# Mutating a minibinder against a SPOR domain-containing protein

The target is a SPOR domain-containing protein from Bacillota, possibly just one domain of it.

Target sequence: MKKKGMLIFTFLMLLCNTLTMYYVNRALKQEINIYVVQVGRYKEKANAENTMKQIEELGYKSSMYQDQEYVVITDIFIKQKEAHQQAKEIAEKGNTCVVKEYFIDDRYQENIEKKEYNAIYQFLKTN

The binder has 63 residues and three helices.

Starting sequence: QSFSEDQELILEDSAELAYSKDPKAKEHARRKIANAYRQELEEEEPNPAFLFILEYLQFIALQ

Here is the predicted structure of the unmutated complex.
Amino acid sequence: MKKKGMLIFTFLMLLCNTLTMYYVNRALKQEINIYVVQVGRYKEKANAENTMKQIEELGYKSSMYQDQEYVVITDIFIKQKEAHQQAKEIAEKGNTCVVKEYFIDDRYQENIEKKEYNAIYQFLKTN
Amino acid sequence: QSFSEDQELILEDSAELAYSKDPKAKEHARRKIANAYRQELEEEEPNPAFLFILEYLQFIALQ
């Protein structure tokens, strides 16, 4: 009696949790996680440009966008492991960097996979 | 339970955020978990243990 009631209760709890997850995930905006390898933020554009030259001498492509400061990045990844691996490589070569996580509309997934970041920079300026 | 490196990172980061008392951290968790869940459902062989843990963490993040 009590064992059968507990099994039924456990099953109902699991079912409720699954239904809750399904409903919540359908209500949320269609986004993906992206991981940006940020090398530095600078108040002066010349300092950001100097950093870009240093990074390019190490063999990485770099880009710059501006929000309140000039932000230097190397790459944008969909997979967190890949972003952390690149950040580790750059740090071992003497440059500090961080991996920044963003939520972006899933329409941009193909742009990231093709390494076409220009549209992404407009998003990053406002986020 | 066999998880890829990316799945392990997702679970670790999501759990830390989901159990936070900061409402912004919980919102971050909910968005991250939802993205991971939808992506996993699109796989040819979704990992049911990964999906189950994501469901649990989303419940925690909603508290």

The target's site combines a largely hydrophobic helical stretch (L14, M21, V24), strand residues (E31, N33, Y35, E101, F103) and the segment from I78 to K81. All structures and outcomes here are computed predictions, untested by experiment.

Each mutant is compared with the parent sequence, the best design so far, and its mutations are kept only where stated.

## Y56L

Y56L is predicted to leave binding about the same. Tyrosine and leucine at this helix 3 position both merely graze target N17, so the ring seems to contribute little.

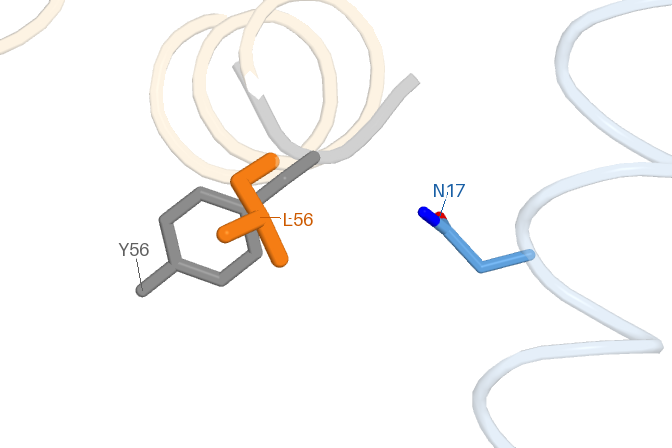
Y56L beside target N17, with the old side chain gray, the new one orange and the target blue. Throughout, dashed lines are the polar contacts of just the one model drawn; the discussion ignores those that don't recur across predictions.

## K32H

K32H is predicted to impair binding severely. From helix 2, the lysine hydrogen-bonds to target Y35, forms a salt bridge with E101 and rests against F103. The mutant cannot be placed reliably, but histidine, shorter and mostly neutral, probably lacks the necessary reach and charge.

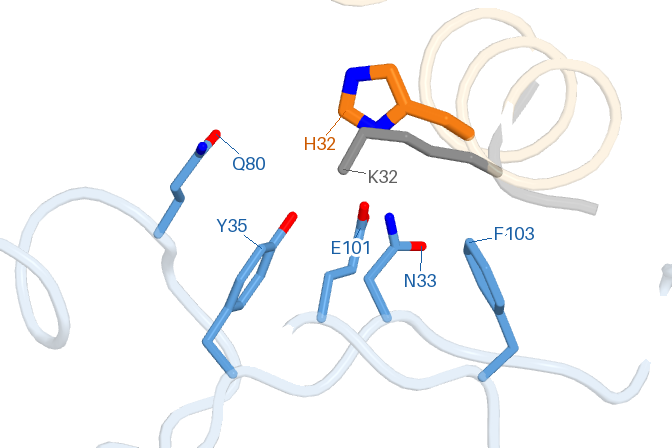
K32H with target Y35, E101 and F103.

## Q58M

Predicted binding improves with Q58M. Both side chains extend from helix 3 onto target M21 and V24, so the likely gain comes from replacing a polar amide with a nonpolar group on a hydrophobic surface. This mutant becomes the parent sequence.

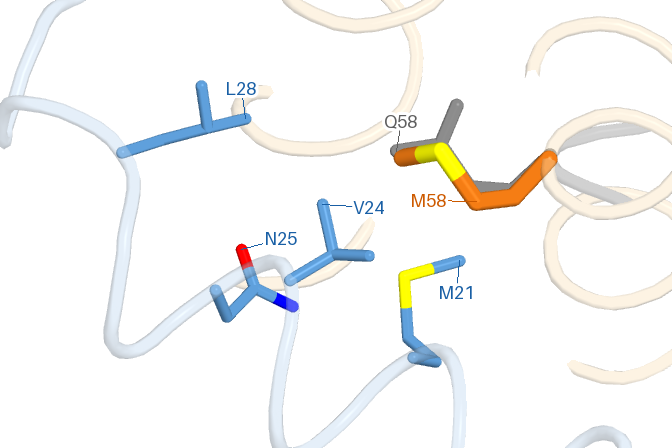
Q58M with target M21 and V24.

## Q39R/E45G/Y56F

Together, Q39R/E45G/Y56F are predicted to impair binding greatly. Binder R39 gains a hydrogen bond to the backbone of target I78, loop position 45 makes no lasting contact, and position 56 still skims target N17. Meanwhile, binder N35 rearranges its contacts and R38 loses its hydrogen bond to target N25. No single mutation can be blamed.

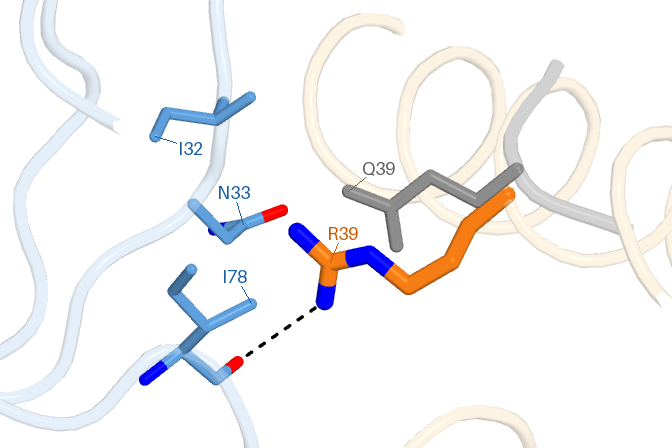
Q39R with target I32, N33 and I78.

## E5I/I33L/Q39L

A large loss of binding is also predicted for E5I/I33L/Q39L. On helix 1, isoleucine keeps glutamate's packing against target K81 but forfeits the salt bridge. Binder positions 33 and 39 remain marginal, and R38 loses its hydrogen bond to target Q30. The effects cannot be separated.

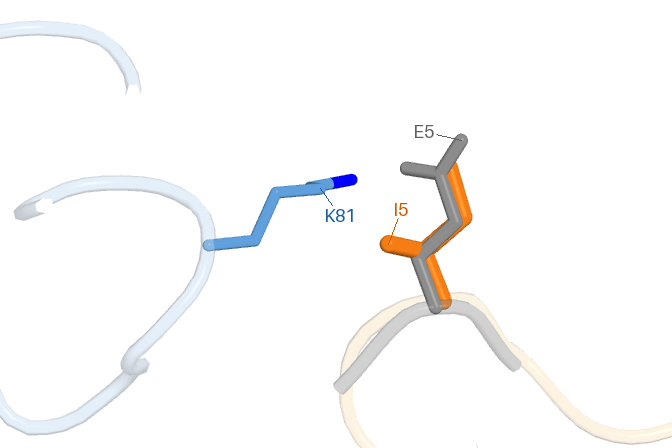
E5I beside target K81.

## E55Q

E55Q is predicted to impair binding sharply. The helix 3 glutamate lies against target N17, T18 and M21 and hydrogen-bonds to T18. Glutamine, though similar in size, loses T18 entirely, suggesting that the carboxylate is a better partner for that hydroxyl.

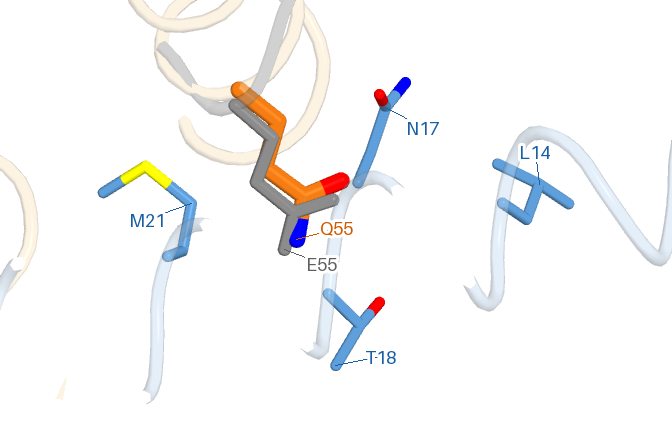
E55Q with target N17, T18 and M21.

## K32I/E55S/M58V

Predicted binding falls steeply with K32I/E55S/M58V. No dependable complex emerges, so only the old contacts offer clues. The mutations remove the charge paired with target E101 and shorten both helix 3 side chains, which lay on target M21. Any of these could contribute.

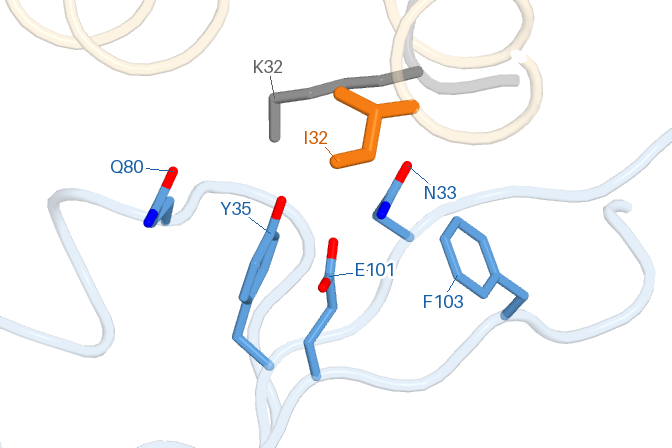
K32I with target Y35, E101 and F103.

## R30F

R30F is predicted to impair binding substantially. On helix 2, phenylalanine settles against target L28, which arginine only brushed. However, binder E55 loses its packing with target N17, and M58 with target V24. The ring may gain its contact by displacing helix 3.

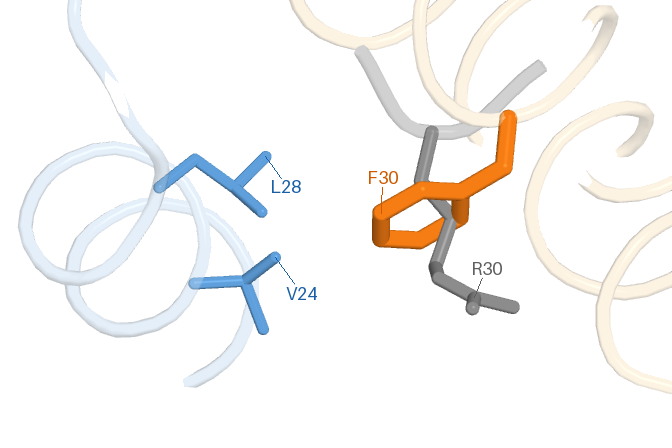
R30F with target V24 and L28.

## E5D

E5D makes little difference to predicted binding. Aspartate preserves both the packing and the salt bridge with target K81, so a shorter acid appears sufficient.

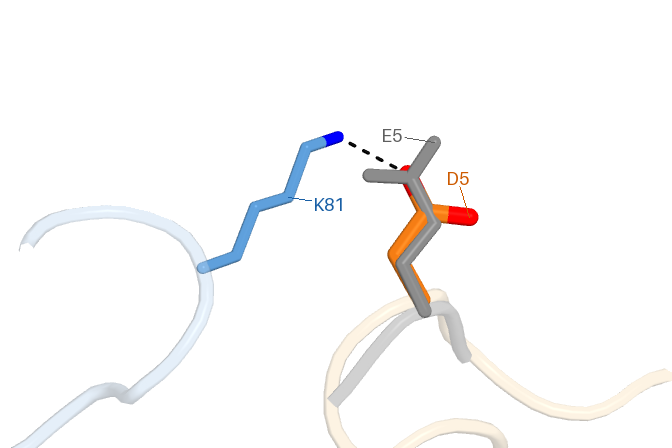
E5D beside target K81.

## D6Q

With D6Q, binding is predicted to be strongly impaired. The helix 1 aspartate hydrogen-bonds to the backbone of target Q80 and K81. Glutamine keeps those bonds and adds packing, so the contacts do not explain the loss. Possibly a negative charge better suits the start of this target helix.

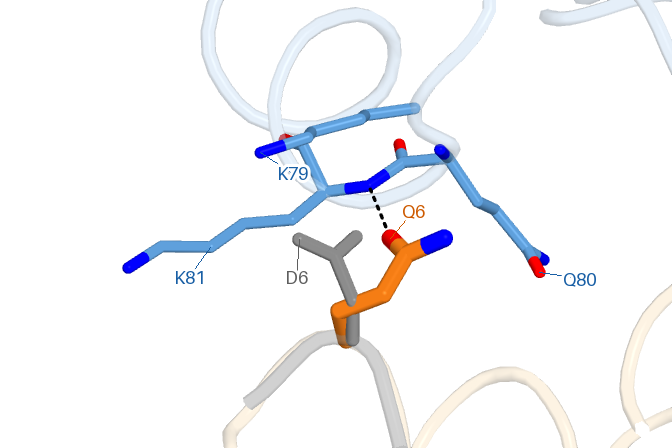
D6Q with target K79, Q80 and K81.

## E5V/R30Y/L54F

E5V/R30Y/L54F is predicted to impair binding heavily. Valine gives up the salt bridge to target K81, binder L9 leaves target Q80 and K81, and binder D13 loses its bond to Q80. Binder Y30 only grazes the target, and F54 makes no lasting contact. A loosened helix 1 is a plausible cause, though no mutation is isolated.

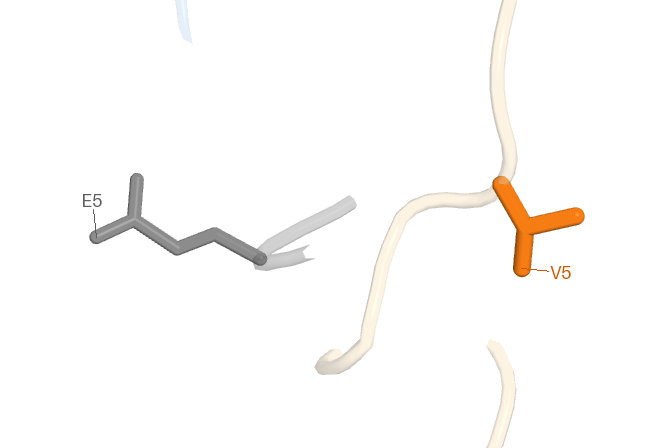
E5V, with the old binder laid onto the new pose and no target residue near enough to draw.

## D6W/K32W/L54M

The prediction for D6W/K32W/L54M is much weaker binding. The binder's placement is too uncertain to read new contacts. Bulky rings replace the aspartate that bonded to the target backbone and the lysine that paired with target E101, both positions already sensitive to single mutations.

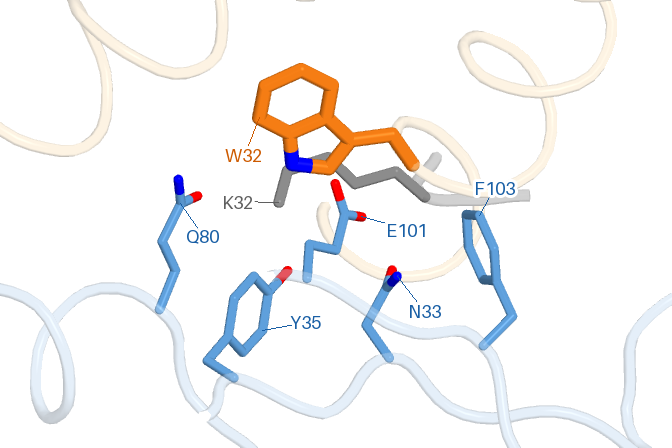
K32W with target Y35, E101 and F103.

## H28K

Predicted binding is essentially unchanged by H28K. On helix 2, a hydrogen bond to target E101 becomes a salt bridge, while packing against target F103 persists. Either polar partner seems to serve.

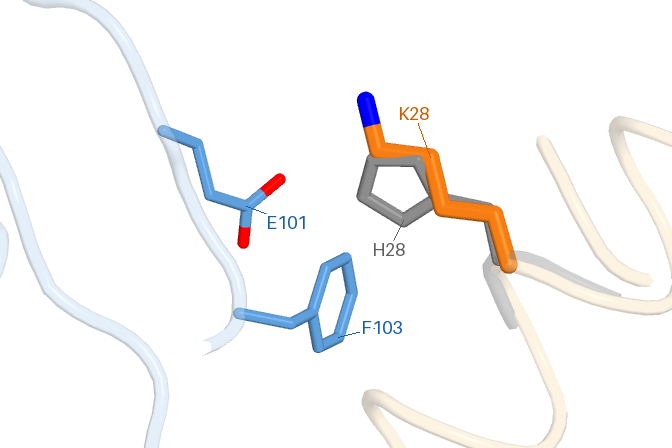
H28K with target E101 and F103.

## R38E

R38E is predicted to impair binding severely. From helix 2, arginine hydrogen-bonds to target N25, Q30 and the backbone of K29, whereas glutamate merely brushes target L28. The loss probably reflects glutamate's shorter reach and lack of side-chain hydrogen bond donors.

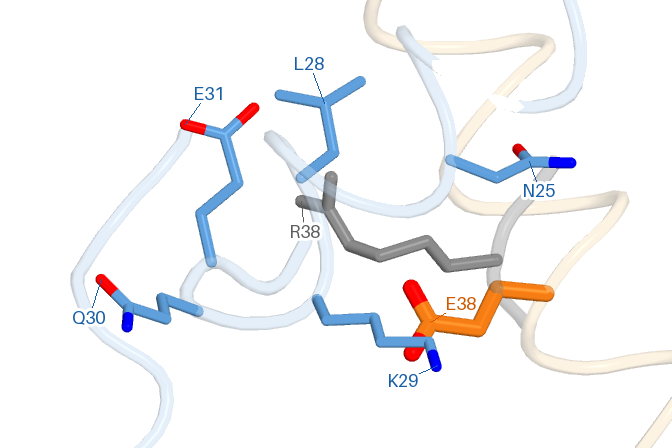
R38E with target N25, L28, K29 and Q30.

## D6A

D6A brings a large drop in predicted binding. Alanine touches target K81, but its methyl cannot hydrogen-bond to the backbone there or at Q80. Taken with D6Q, this suggests a need for the short, charged carboxylate itself.

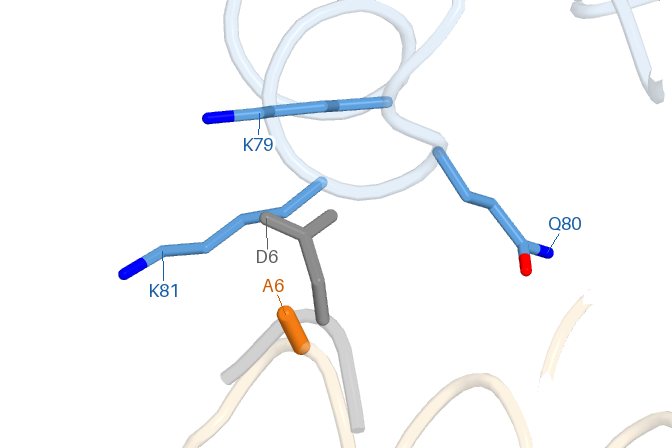
D6A with target K79, Q80 and K81.

## A34M

A34M is predicted to improve binding. From helix 2, alanine scarcely reaches target N25 and L28, while methionine lies across M21, V24, N25 and L28. Covering this mostly nonpolar patch apparently outweighs binder E55 losing target T18, which also suggests that the T18 bond alone does not explain E55Q. This mutant becomes the parent sequence.

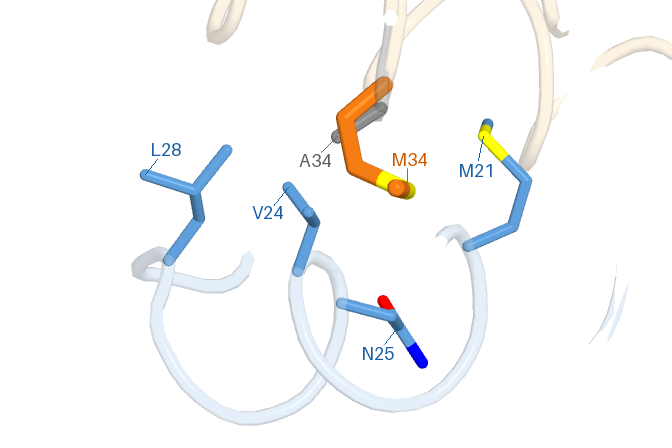
A34M with target M21, V24, N25 and L28.

## L17K/Q39R/E42K

Binding is predicted to improve with L17K/Q39R/E42K, and all three mutations are kept. On helix 2, R39 hydrogen-bonds to the backbone of target I78, a residue glutamine only skimmed. Binder positions 17 and 42 make no lasting contact before or after, while binder D13 loses its bond to target Q80 and sits near the like-charged E101.

The new bond or the added positive charge may help. Q39R cannot take sole credit, since it made the same bond in Q39R/E45G/Y56F, which fared far worse.

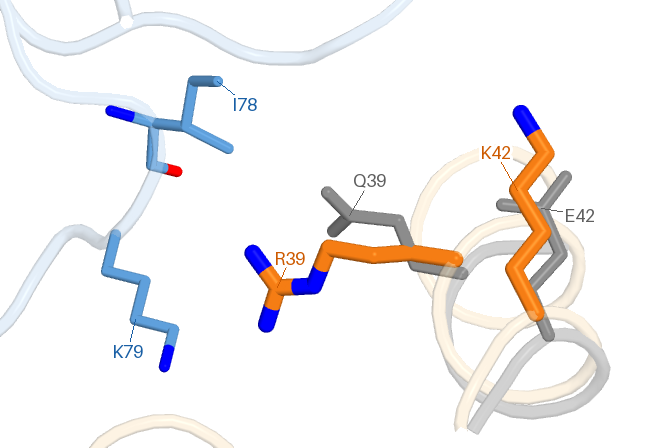
Q39R and E42K with target I78 and K79.

## M34I

M34I leaves predicted binding roughly level. Isoleucine retains target N25 and L28 but misses M21 and V24. Binder L62 also leaves target V24, while binder E55 regains T18, so losses and gains may cancel. Methionine stays.

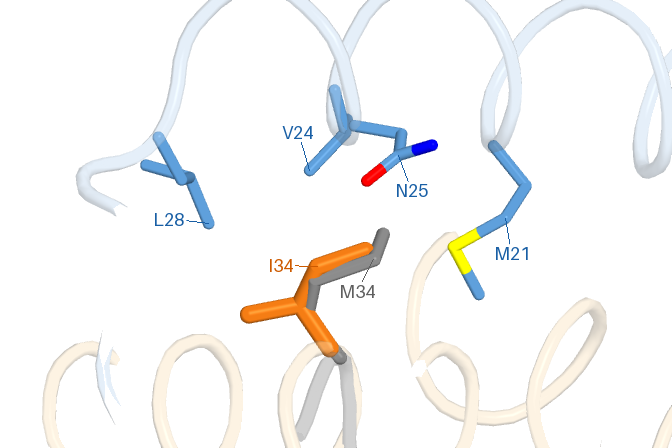
M34I with target M21, V24, N25 and L28.

## I33L/R38K/F59W

I33L/R38K/F59W is predicted to impair binding greatly. Lysine keeps a hydrogen bond to target N25 but lacks arginine's bonds to the backbone of N25, L28 and K29. Binder L33 and W59 make no lasting contact, and binder Y37, M58 and L62 lose packing on the target helix. R38K is a reasonable suspect, but it is not tested alone.

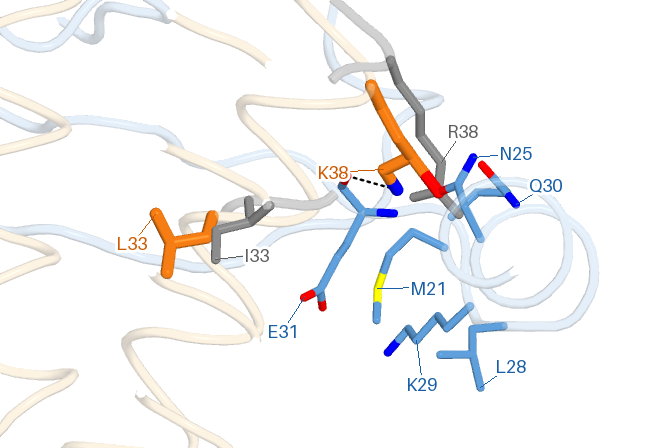
R38K and I33L with target M21, N25, L28 and K29.

## The resulting design

The best design carries L17K/A34M/Q39R/E42K/Q58M. It is predicted to bind far better than the starting sequence, with a confidently modelled interface.

Final sequence: QSFSEDQELILEDSAEKAYSKDPKAKEHARRKIMNAYRRELKEEEPNPAFLFILEYLMFIALQ

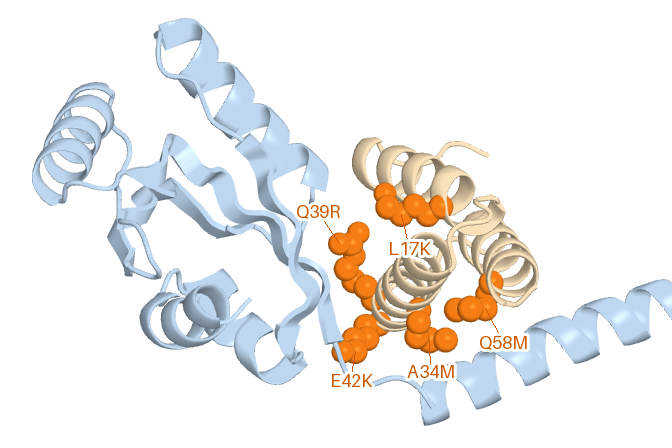
The final complex, with the target pale blue, the binder pale orange and the mutated side chains as orange spheres.

## What this target wants from a binder

The predictions favor nonpolar side chains over target M21, V24 and L28: methionine at binder position 58 and methionine or isoleucine at 34. Binder Y37, F52, E55 and L62 extend the contact along that helix, with glutamate preferred to glutamine at 55.

They also favor specific polar anchors: binder D6 at the backbone of target Q80, binder K32 against target E101 and F103, and binder R38 along the target backbone from N25 to K29. There is more freedom at binder position 5, where either acid serves, and at 28, which accepts histidine or lysine. Binder K17, R39 and K42 are supported only as a set.

The predictions argue against neutralizing binder D6 or E55, replacing K32 or R38, and placing phenylalanine at position 30. An added contact should always be weighed against what the rest of the interface loses.